A miniprotein binder for ubiquitin-related modifier 1

The surface this binder covers is a stretch of beta sheet, with neighbouring loops and a bit of helix, on ubiquitin-related modifier 1 from Encephalitozoon cuniculi. The binder is an 87-residue helical miniprotein. Every structure and outcome here is computed, and none is a laboratory measurement.

Target sequence: MKFRFNGASNVELNNREIELTREEVEGSSIATVGDALRYLFGKYAETRDSFFDHHGELVHGTICIINKMDWEILEKERSPVKHGDHIVLISTIHGG

Starting binder: GLLDLDDLSDSSREKRRILRRIFYPIAEILFNEFMDDDDDVDESKLIDFIAPILSRVARDLFGDNGGFSWGEIREVAREIIRELMNQ

The predicted pose of the binder on its target:
């Protein structure tokens, strides 16, 4: 499972790939994109300022693309994911 | 964040110009992600992917009564996509 980032205030995160291994996905019981995002929040602190609120949920207005599909046409946080899926996060809010 | 809310204006012509300025960086990112592993993607597929996302961005910025129709958003998206395809 791969994450890619854009629009982050931390420019080093932009265009970076974070890859979750099959072991990580299965070992952490990641079944939905919501599960994957919680894992990302917990393990990769560098993602928090740009993409997550103080509850560890995705900032409102963040674009989430799952395998070239907008999650809004799927089931949002409940959208199923598996090892090998590609997730893109785009931060659209600037300066709050 | 790719957006700067201080760029918003009350003029209808200025609103379209500001909308395009907001949309262009987002559309460029989405264009590049869609094209990543496909050499033969047409304008229609790109519009169908990008325009709904930009519509949601516009609603988030201006609210449900923000004054932009689906047709206006789709046409701005189409203009940007054509420019990106011609680069």
């Amino acid at each position: 499972m791969k994450f890619r980032f854009n629009g982050a205030s931390n420019v080093e995160l932009n265009n970076r790939e974070i890859e979750l291994t099959r072991e990580e996905v299965e070992g952490s019981s990641i079944a939905t994109v919501g599960d994957a995002l919680r894992y990302l929040f917990g393990k990769y602190a560098e993602t928090r300022d740009s993409f997550f609120d103080h509850h560890g949920e995705l900032v409102h207005g963040t674009i989430c693309i799952i395998n070239k599909m907008d999650w809004e046409i799927l089931e949002k946080e409940r959208s199923p994911v598996k090892h090998g899926d590609h997730i893109v996060l785009i931060s659209t809010i600037h300066g709050g | 964040g790719l957006l700067d809310l201080d760029d918003l204006s009350d003029s209808s012509r200025e609103k379209r110009r500001i909308l395009r300025r907001i949309f262009y960086p987002i559309a460029e990112i989405l264009f590049n992600e869609f094209m990543d592993d496909d050499d033969d993607v047409d304008e229609s597929k790109l519009i169908d992917f990008i325009a709904p996302i930009l519509s949601r961005v516009a609603r988030d910025l201006f609210g449900d009564n923000g004054g932009f129709s689906w047709g206006e958003i789709r046409e701005v998206a189409r203009e940007i996509i054509r420019e990106l395809m011609n680069q």

The target's strands present the hydrophobic Ile63, Ile65, Val88 and Ile90, along with Arg4 and Asn6. Its Lys68 and Asp70 lie in a loop, and Glu72 in a helix. The binder meets them with its first two helices and the loop between. Each trial makes a mutation in the binder and compares it with the baseline, the best design so far, which is initially the starting sequence.

Q: Does the D4Y variant enhance predicted binding to the target?

A: No, predicted binding is essentially unaltered. The binder's Asp4 lies in a loop near the start of the chain and makes no lasting contact with the target. Neither does tyrosine, so its large ring has nothing to offer the interface. The baseline stays.

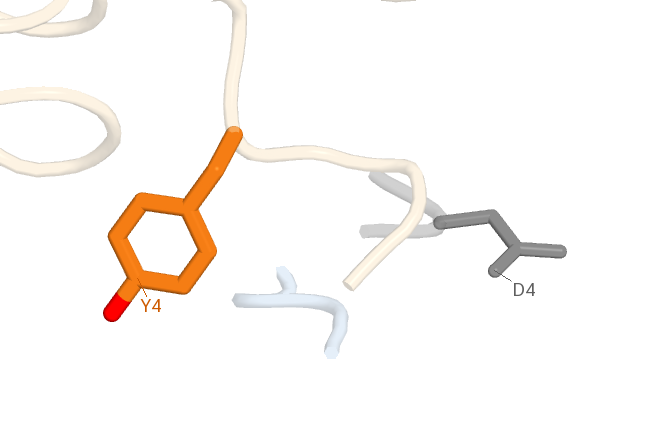
D4Y, with the old binder overlaid on the new pose, the old side chain gray and the new one orange; target residues, blue in these close-ups, are too distant to appear. These views use one predicted model apiece and draw its polar contacts as dashes; a bond that most other predictions lack is treated as absent in the text.

Q: Suppose R56H is introduced. What happens to binding?

A: It probably weakens a great deal. Arg56, on the binder's second helix, forms salt bridges with the target's Asp70 and Glu72. Histidine still rests against Glu72 but forms no salt bridge. Shorter and mostly uncharged, it seems a poor partner for this acidic patch, and arginine stays.

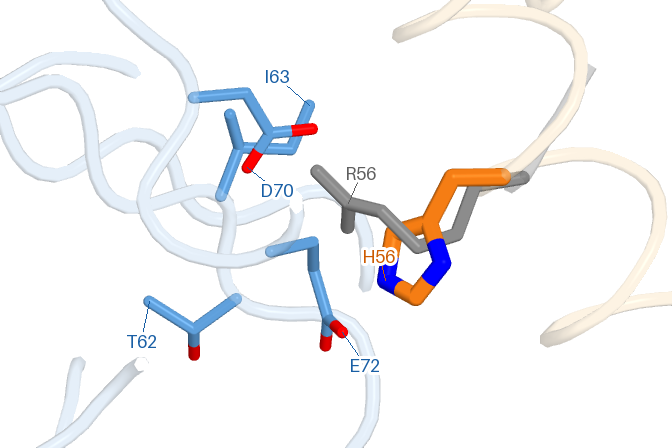
R56H beside the target's Thr62, Ile63, Asp70 and Glu72.

Q: In which direction does L2I shift affinity for the target?

A: Neither; affinity is likely unchanged. Position 2 is in the binder's opening loop, where neither leucine nor its isomer isoleucine engages the target. The mutation is not kept.

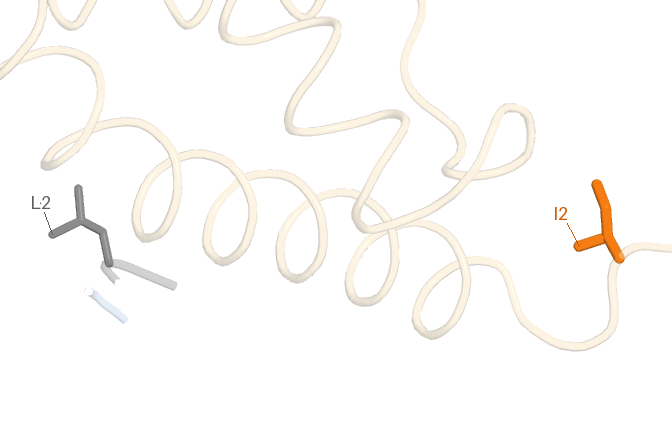
L2I, with the old binder overlaid on the new pose and no target residue near enough to draw.

Q: Is the I53H variant a stronger or a weaker candidate for binding?

A: Much weaker, the prediction suggests. Ile53, on the binder's second helix, nestles against the target's Ile63 and Asp70. With histidine, the binder can no longer be placed reliably on the target, so its new contacts are unknown. A polar ring plausibly fits badly where a hydrocarbon side chain meets Ile63. Isoleucine stays.

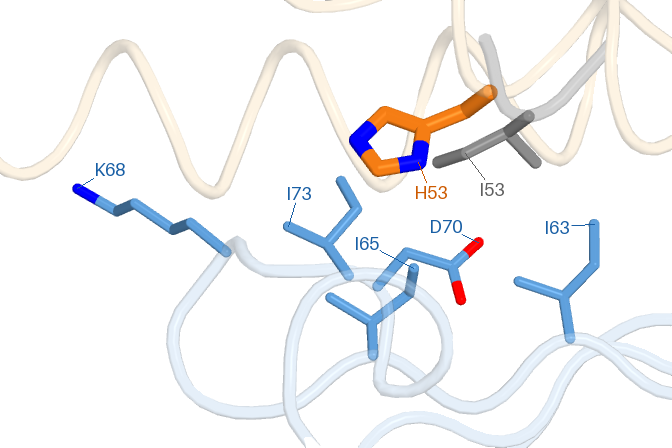
I53H with the target's Ile63, Ile65, Lys68, Asp70 and Ile73.

Q: For binding, is the E33S variant an upgrade or a downgrade?

A: A large predicted downgrade. Glu33, on the binder's first helix, makes a salt bridge with the target's Arg4 and lies against both that residue and Val88. The serine variant yields no trustworthy bound arrangement. Serine gives up length and charge together, so this trial cannot say which matters more. Glutamate stays.

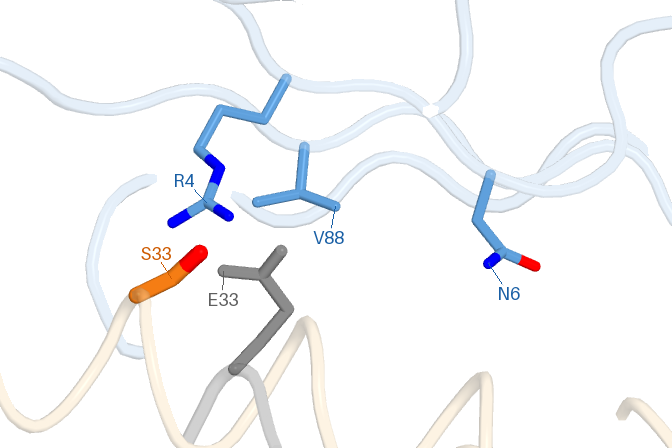
E33S near the target's Arg4, Asn6 and Val88.

Q: Does the D37G variant improve binding in the prediction?

A: Yes, it enhances predicted binding. Asp37, in the loop after the binder's first helix, has a salt bridge with the target's Lys68, whereas glycine has no regular contact with the target. Its neighbours take over: the binder's Asp36 gains a backbone hydrogen bond to Lys68, and Asp38 gains a salt bridge to it. Glycine allows backbone shapes that other residues resist, which may let the loop settle better around the lysine. D37G is carried forward as the new baseline.

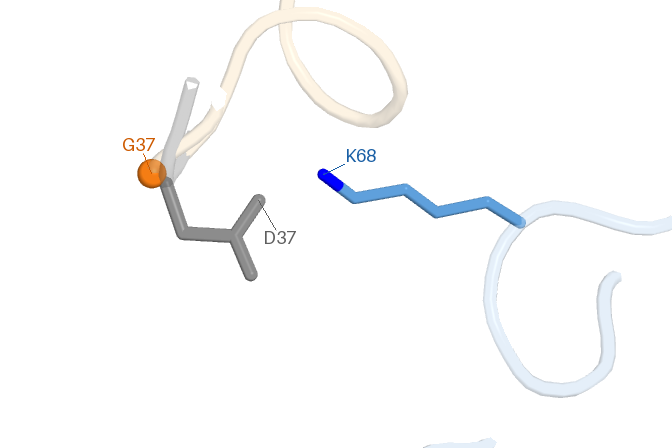
D37G and the target's Lys68.

Q: Suppose I29V is introduced into this baseline. How does binding respond?

A: Probably with little change at all. Ile29, on the binder's first helix, sits against the target's Asn6 and Ile90. Valine is a carbon smaller and touches the same residues, so that carbon appears dispensable. The baseline keeps isoleucine.

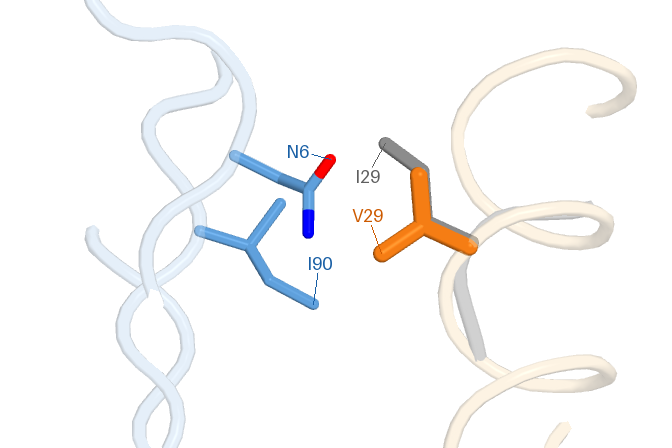
I29V against the target's Asn6 and Ile90.

Q: Which way does I29A move affinity?

A: Neither way; the expected affinity is about the same. Even alanine maintains the contacts that the binder's Ile29 makes with the target's Asn6 and Ile90. The helix may lie close enough here for a methyl group to suffice. With nothing gained, the baseline stands.

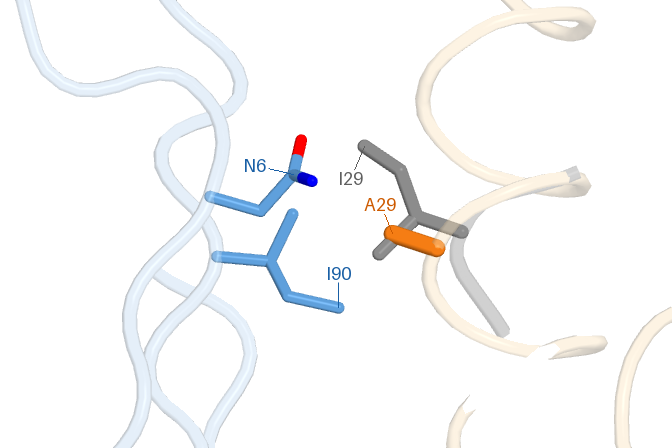
I29A against the target's Asn6 and Ile90.

Q: Does E33D make a stronger or a weaker candidate?

A: A weaker one, as modelled. Aspartate has the charge of the binder's Glu33 but is a carbon shorter. It loses the salt bridge to the target's Arg4 and only grazes Val88, Ile65 and Lys68. The binder's Asp38 also loses its salt bridge to Lys68. A negative charge apparently needs enough reach to be fully useful here, and glutamate stays.

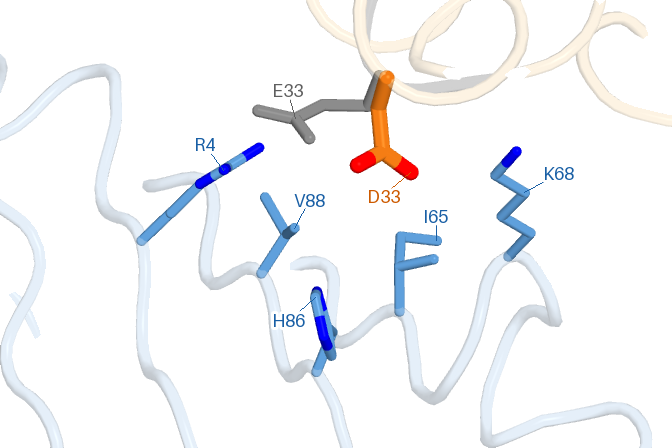
E33D among the target's Arg4, Ile65, Lys68, His86 and Val88.

Q: Is I53T an upgrade or a downgrade for binding?

A: A steep downgrade in the prediction. Threonine branches like the binder's Ile53 but is smaller and carries a hydroxyl. It still touches the target's Ile63 and now hydrogen-bonds to Asp70, while the binder's Val57 picks up contact with Ile63. The contacts alone therefore do not explain the drop. Taken with histidine, the result suggests that this site needs hydrophobic bulk, which a hydrogen bond does not replace. Isoleucine stays.

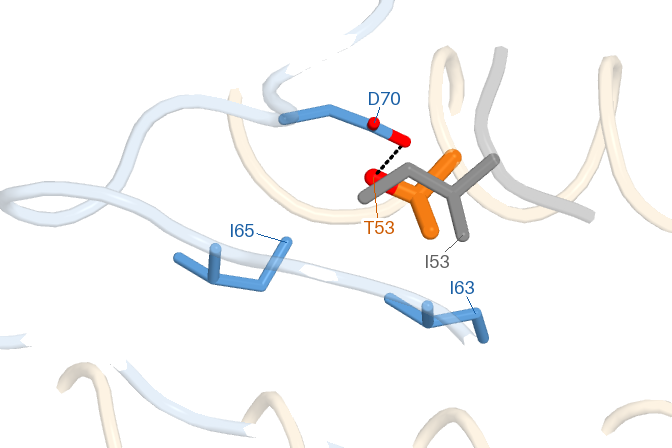
I53T with the target's Ile63, Ile65 and Asp70.

Q: Does the D38G variant strengthen modelled binding?

A: No, modelled binding stays about level. The binder's loop residue Asp38 gives up its salt bridge with the target's Lys68, and glycine supplies nothing in return. Exposed salt bridges compete with water and often contribute little, which may be the case here. This also hints that the benefit of D37G does not rest on that bridge. The baseline keeps Asp38.

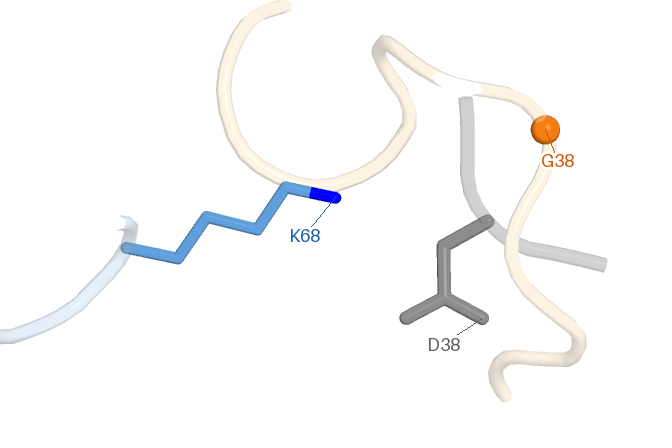
D38G and the target's Lys68.

Q: Suppose the binder carries L61I. What becomes of its binding?

A: It probably changes very little. At position 61, on the binder's second helix, neither leucine nor isoleucine touches the target consistently. The salt bridge from the binder's Asp38 to the target's Lys68 disappears, again at no evident cost. The mutation is set aside.

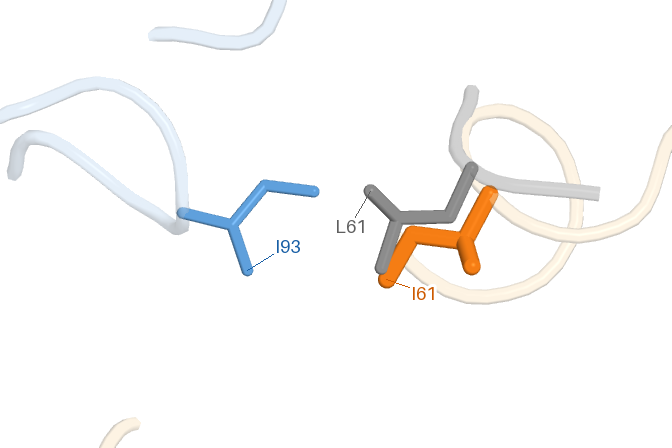
L61I with the target's Ile93.

Q: In which direction does E33Q push affinity?

A: Downward; affinity likely drops sharply. Glutamine matches the length of the binder's Glu33 and preserves its contact with the target's Val88, but offers Arg4 only a hydrogen bond in place of a salt bridge. This comes close to isolating the charge. Neutral serine and glutamine both fare very badly and the shorter, charged aspartate less so, which suggests that charge matters most and reach matters too. Glutamate stays.

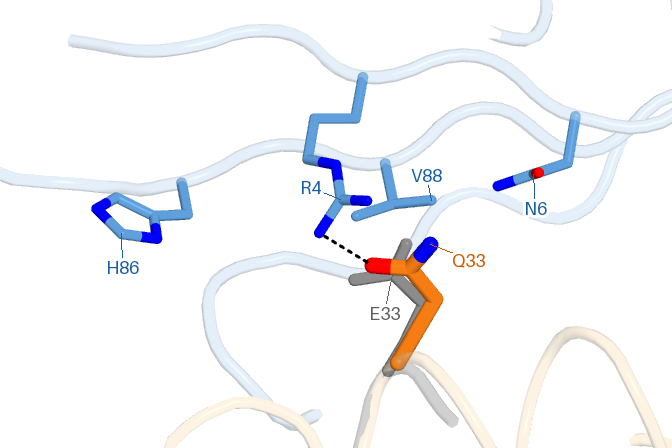
E33Q near the target's Arg4, Asn6, His86 and Val88.

Q: Is the F34M variant a stronger or a weaker candidate?

A: Stronger, according to the prediction. Phe34, on the binder's first helix, lies against the target's Lys68 and makes a backbone hydrogen bond to it. Methionine does both as well, so the contacts do not reveal the reason. Its flexible chain may follow the lysine's hydrocarbon stem better than a rigid ring can. The baseline becomes D37G+F34M.

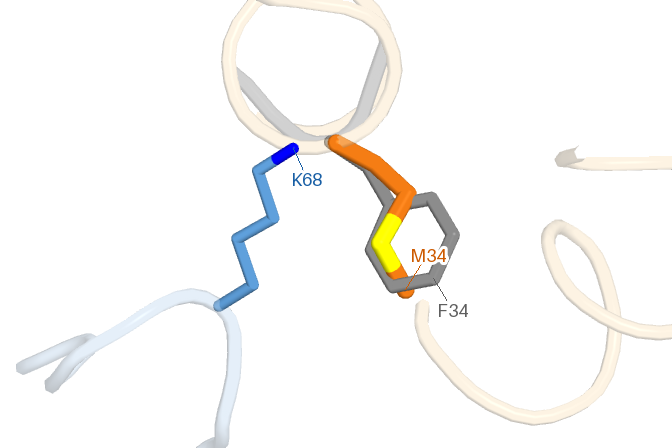
F34M beside the target's Lys68.

Q: For binding, does F49H count as an upgrade or a downgrade?

A: A major computed downgrade. Phe49, on the binder's second helix, covers the target's Ile65, Lys68 and Met69. Histidine merely brushes Lys68, and the binder's Met34 no longer leans on that lysine. The smaller, more polar ring seems unable to cover this largely nonpolar patch or to support its neighbour. Phenylalanine stays.

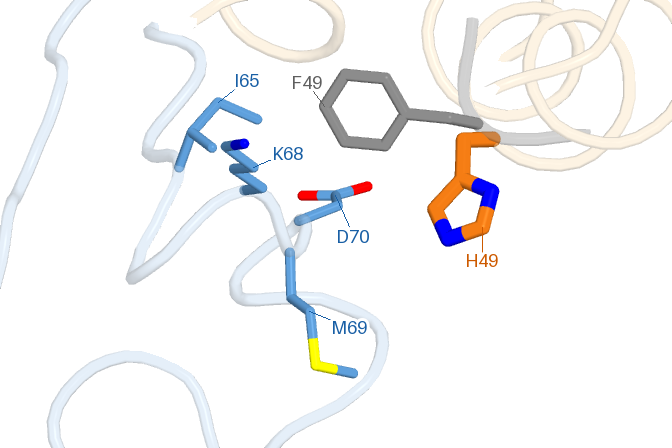
F49H with the target's Ile65, Lys68, Met69 and Asp70.

Q: Does the R56E variant enhance the expected binding?

A: No, it greatly reduces predicted binding. In this baseline, the binder's Arg56 forms a salt bridge with the target's Asp70 and rests against Glu72. Glutamate loses the bridge and puts a negative charge near Glu72, while the binder's Glu33 loses its close packing with Arg4. Repulsion may contribute, but histidine also does very badly, so the likely common cause is the loss of a long, positive side chain. Arginine stays.

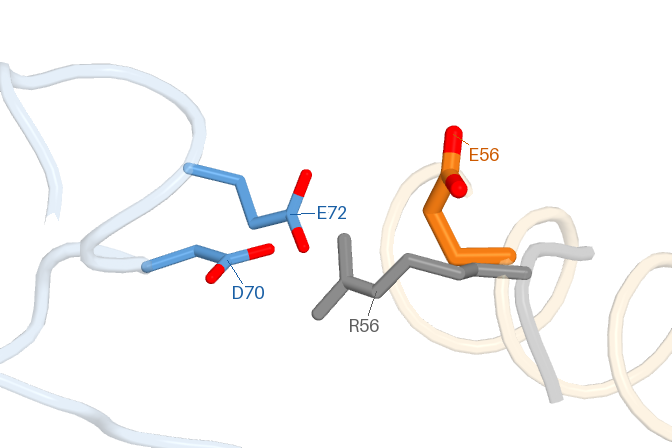
R56E near the target's Asp70 and Glu72.

Q: Suppose N86A is introduced. What does it do to binding?

A: Probably next to nothing. Position 86 is at the end of the binder's third helix, where neither asparagine nor alanine holds any contact with the target. The baseline is unchanged.

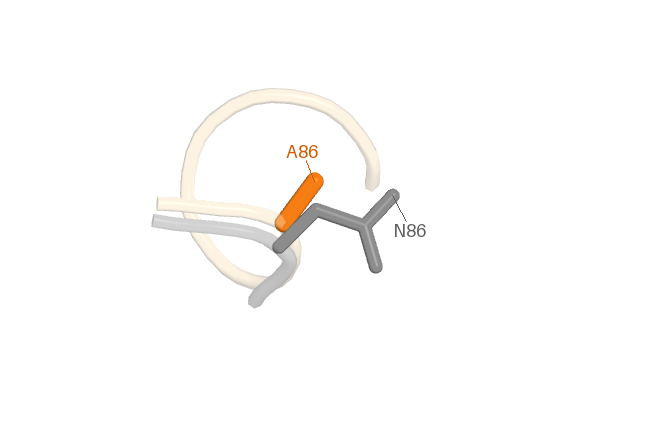
N86A, with no target residue close enough to be drawn.

The best design overall is D37G+F34M. It is predicted to bind better than the starting design, and its interface is modelled with confidence.

Final binder: GLLDLDDLSDSSREKRRILRRIFYPIAEILFNEMMDGDDDVDESKLIDFIAPILSRVARDLFGDNGGFSWGEIREVAREIIRELMNQ

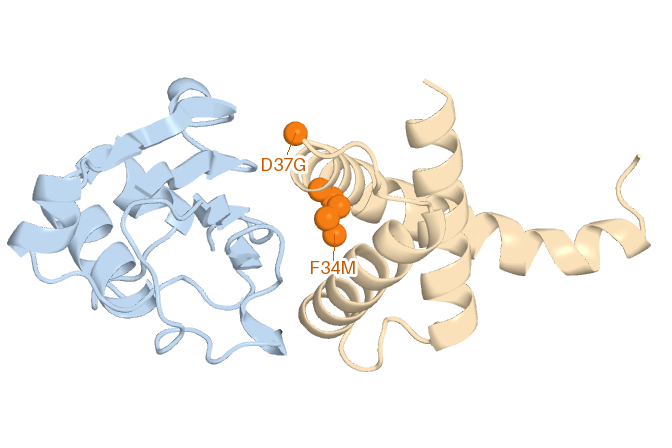
The whole final complex, with the target pale blue, the binder pale orange and the positions changed by D37G+F34M as orange spheres.

The predictions favor a binder that covers the target's hydrophobic strands and matches the charges on either side. The interface appears to rest on the binder's positions 33, 49, 53 and 56. Position 33 wants a long acidic side chain, glutamate, for the target's Arg4, and position 56 a long positive one, arginine, for Asp70 and Glu72. Position 49 favors a large nonpolar ring over the target's Ile65 and Met69, and position 53 hydrophobic bulk against Ile63. Around the target's Lys68, the predictions prefer methionine at binder position 34 and glycine at 37.

Binder position 29 tolerates smaller nonpolar residues, the Asp38 salt bridge seems optional, and the mutations at 2, 4, 61 and 86 make little difference. Other contacts in the final model go untested, including binder Leu30 with the target's Ile65 and Ile90, and binder Asp60 with the target's His60. What the predictions advise against is shortening or neutralizing Glu33, removing or reversing the charge of Arg56, and putting polar side chains at 49 or 53, even one that gains a hydrogen bond.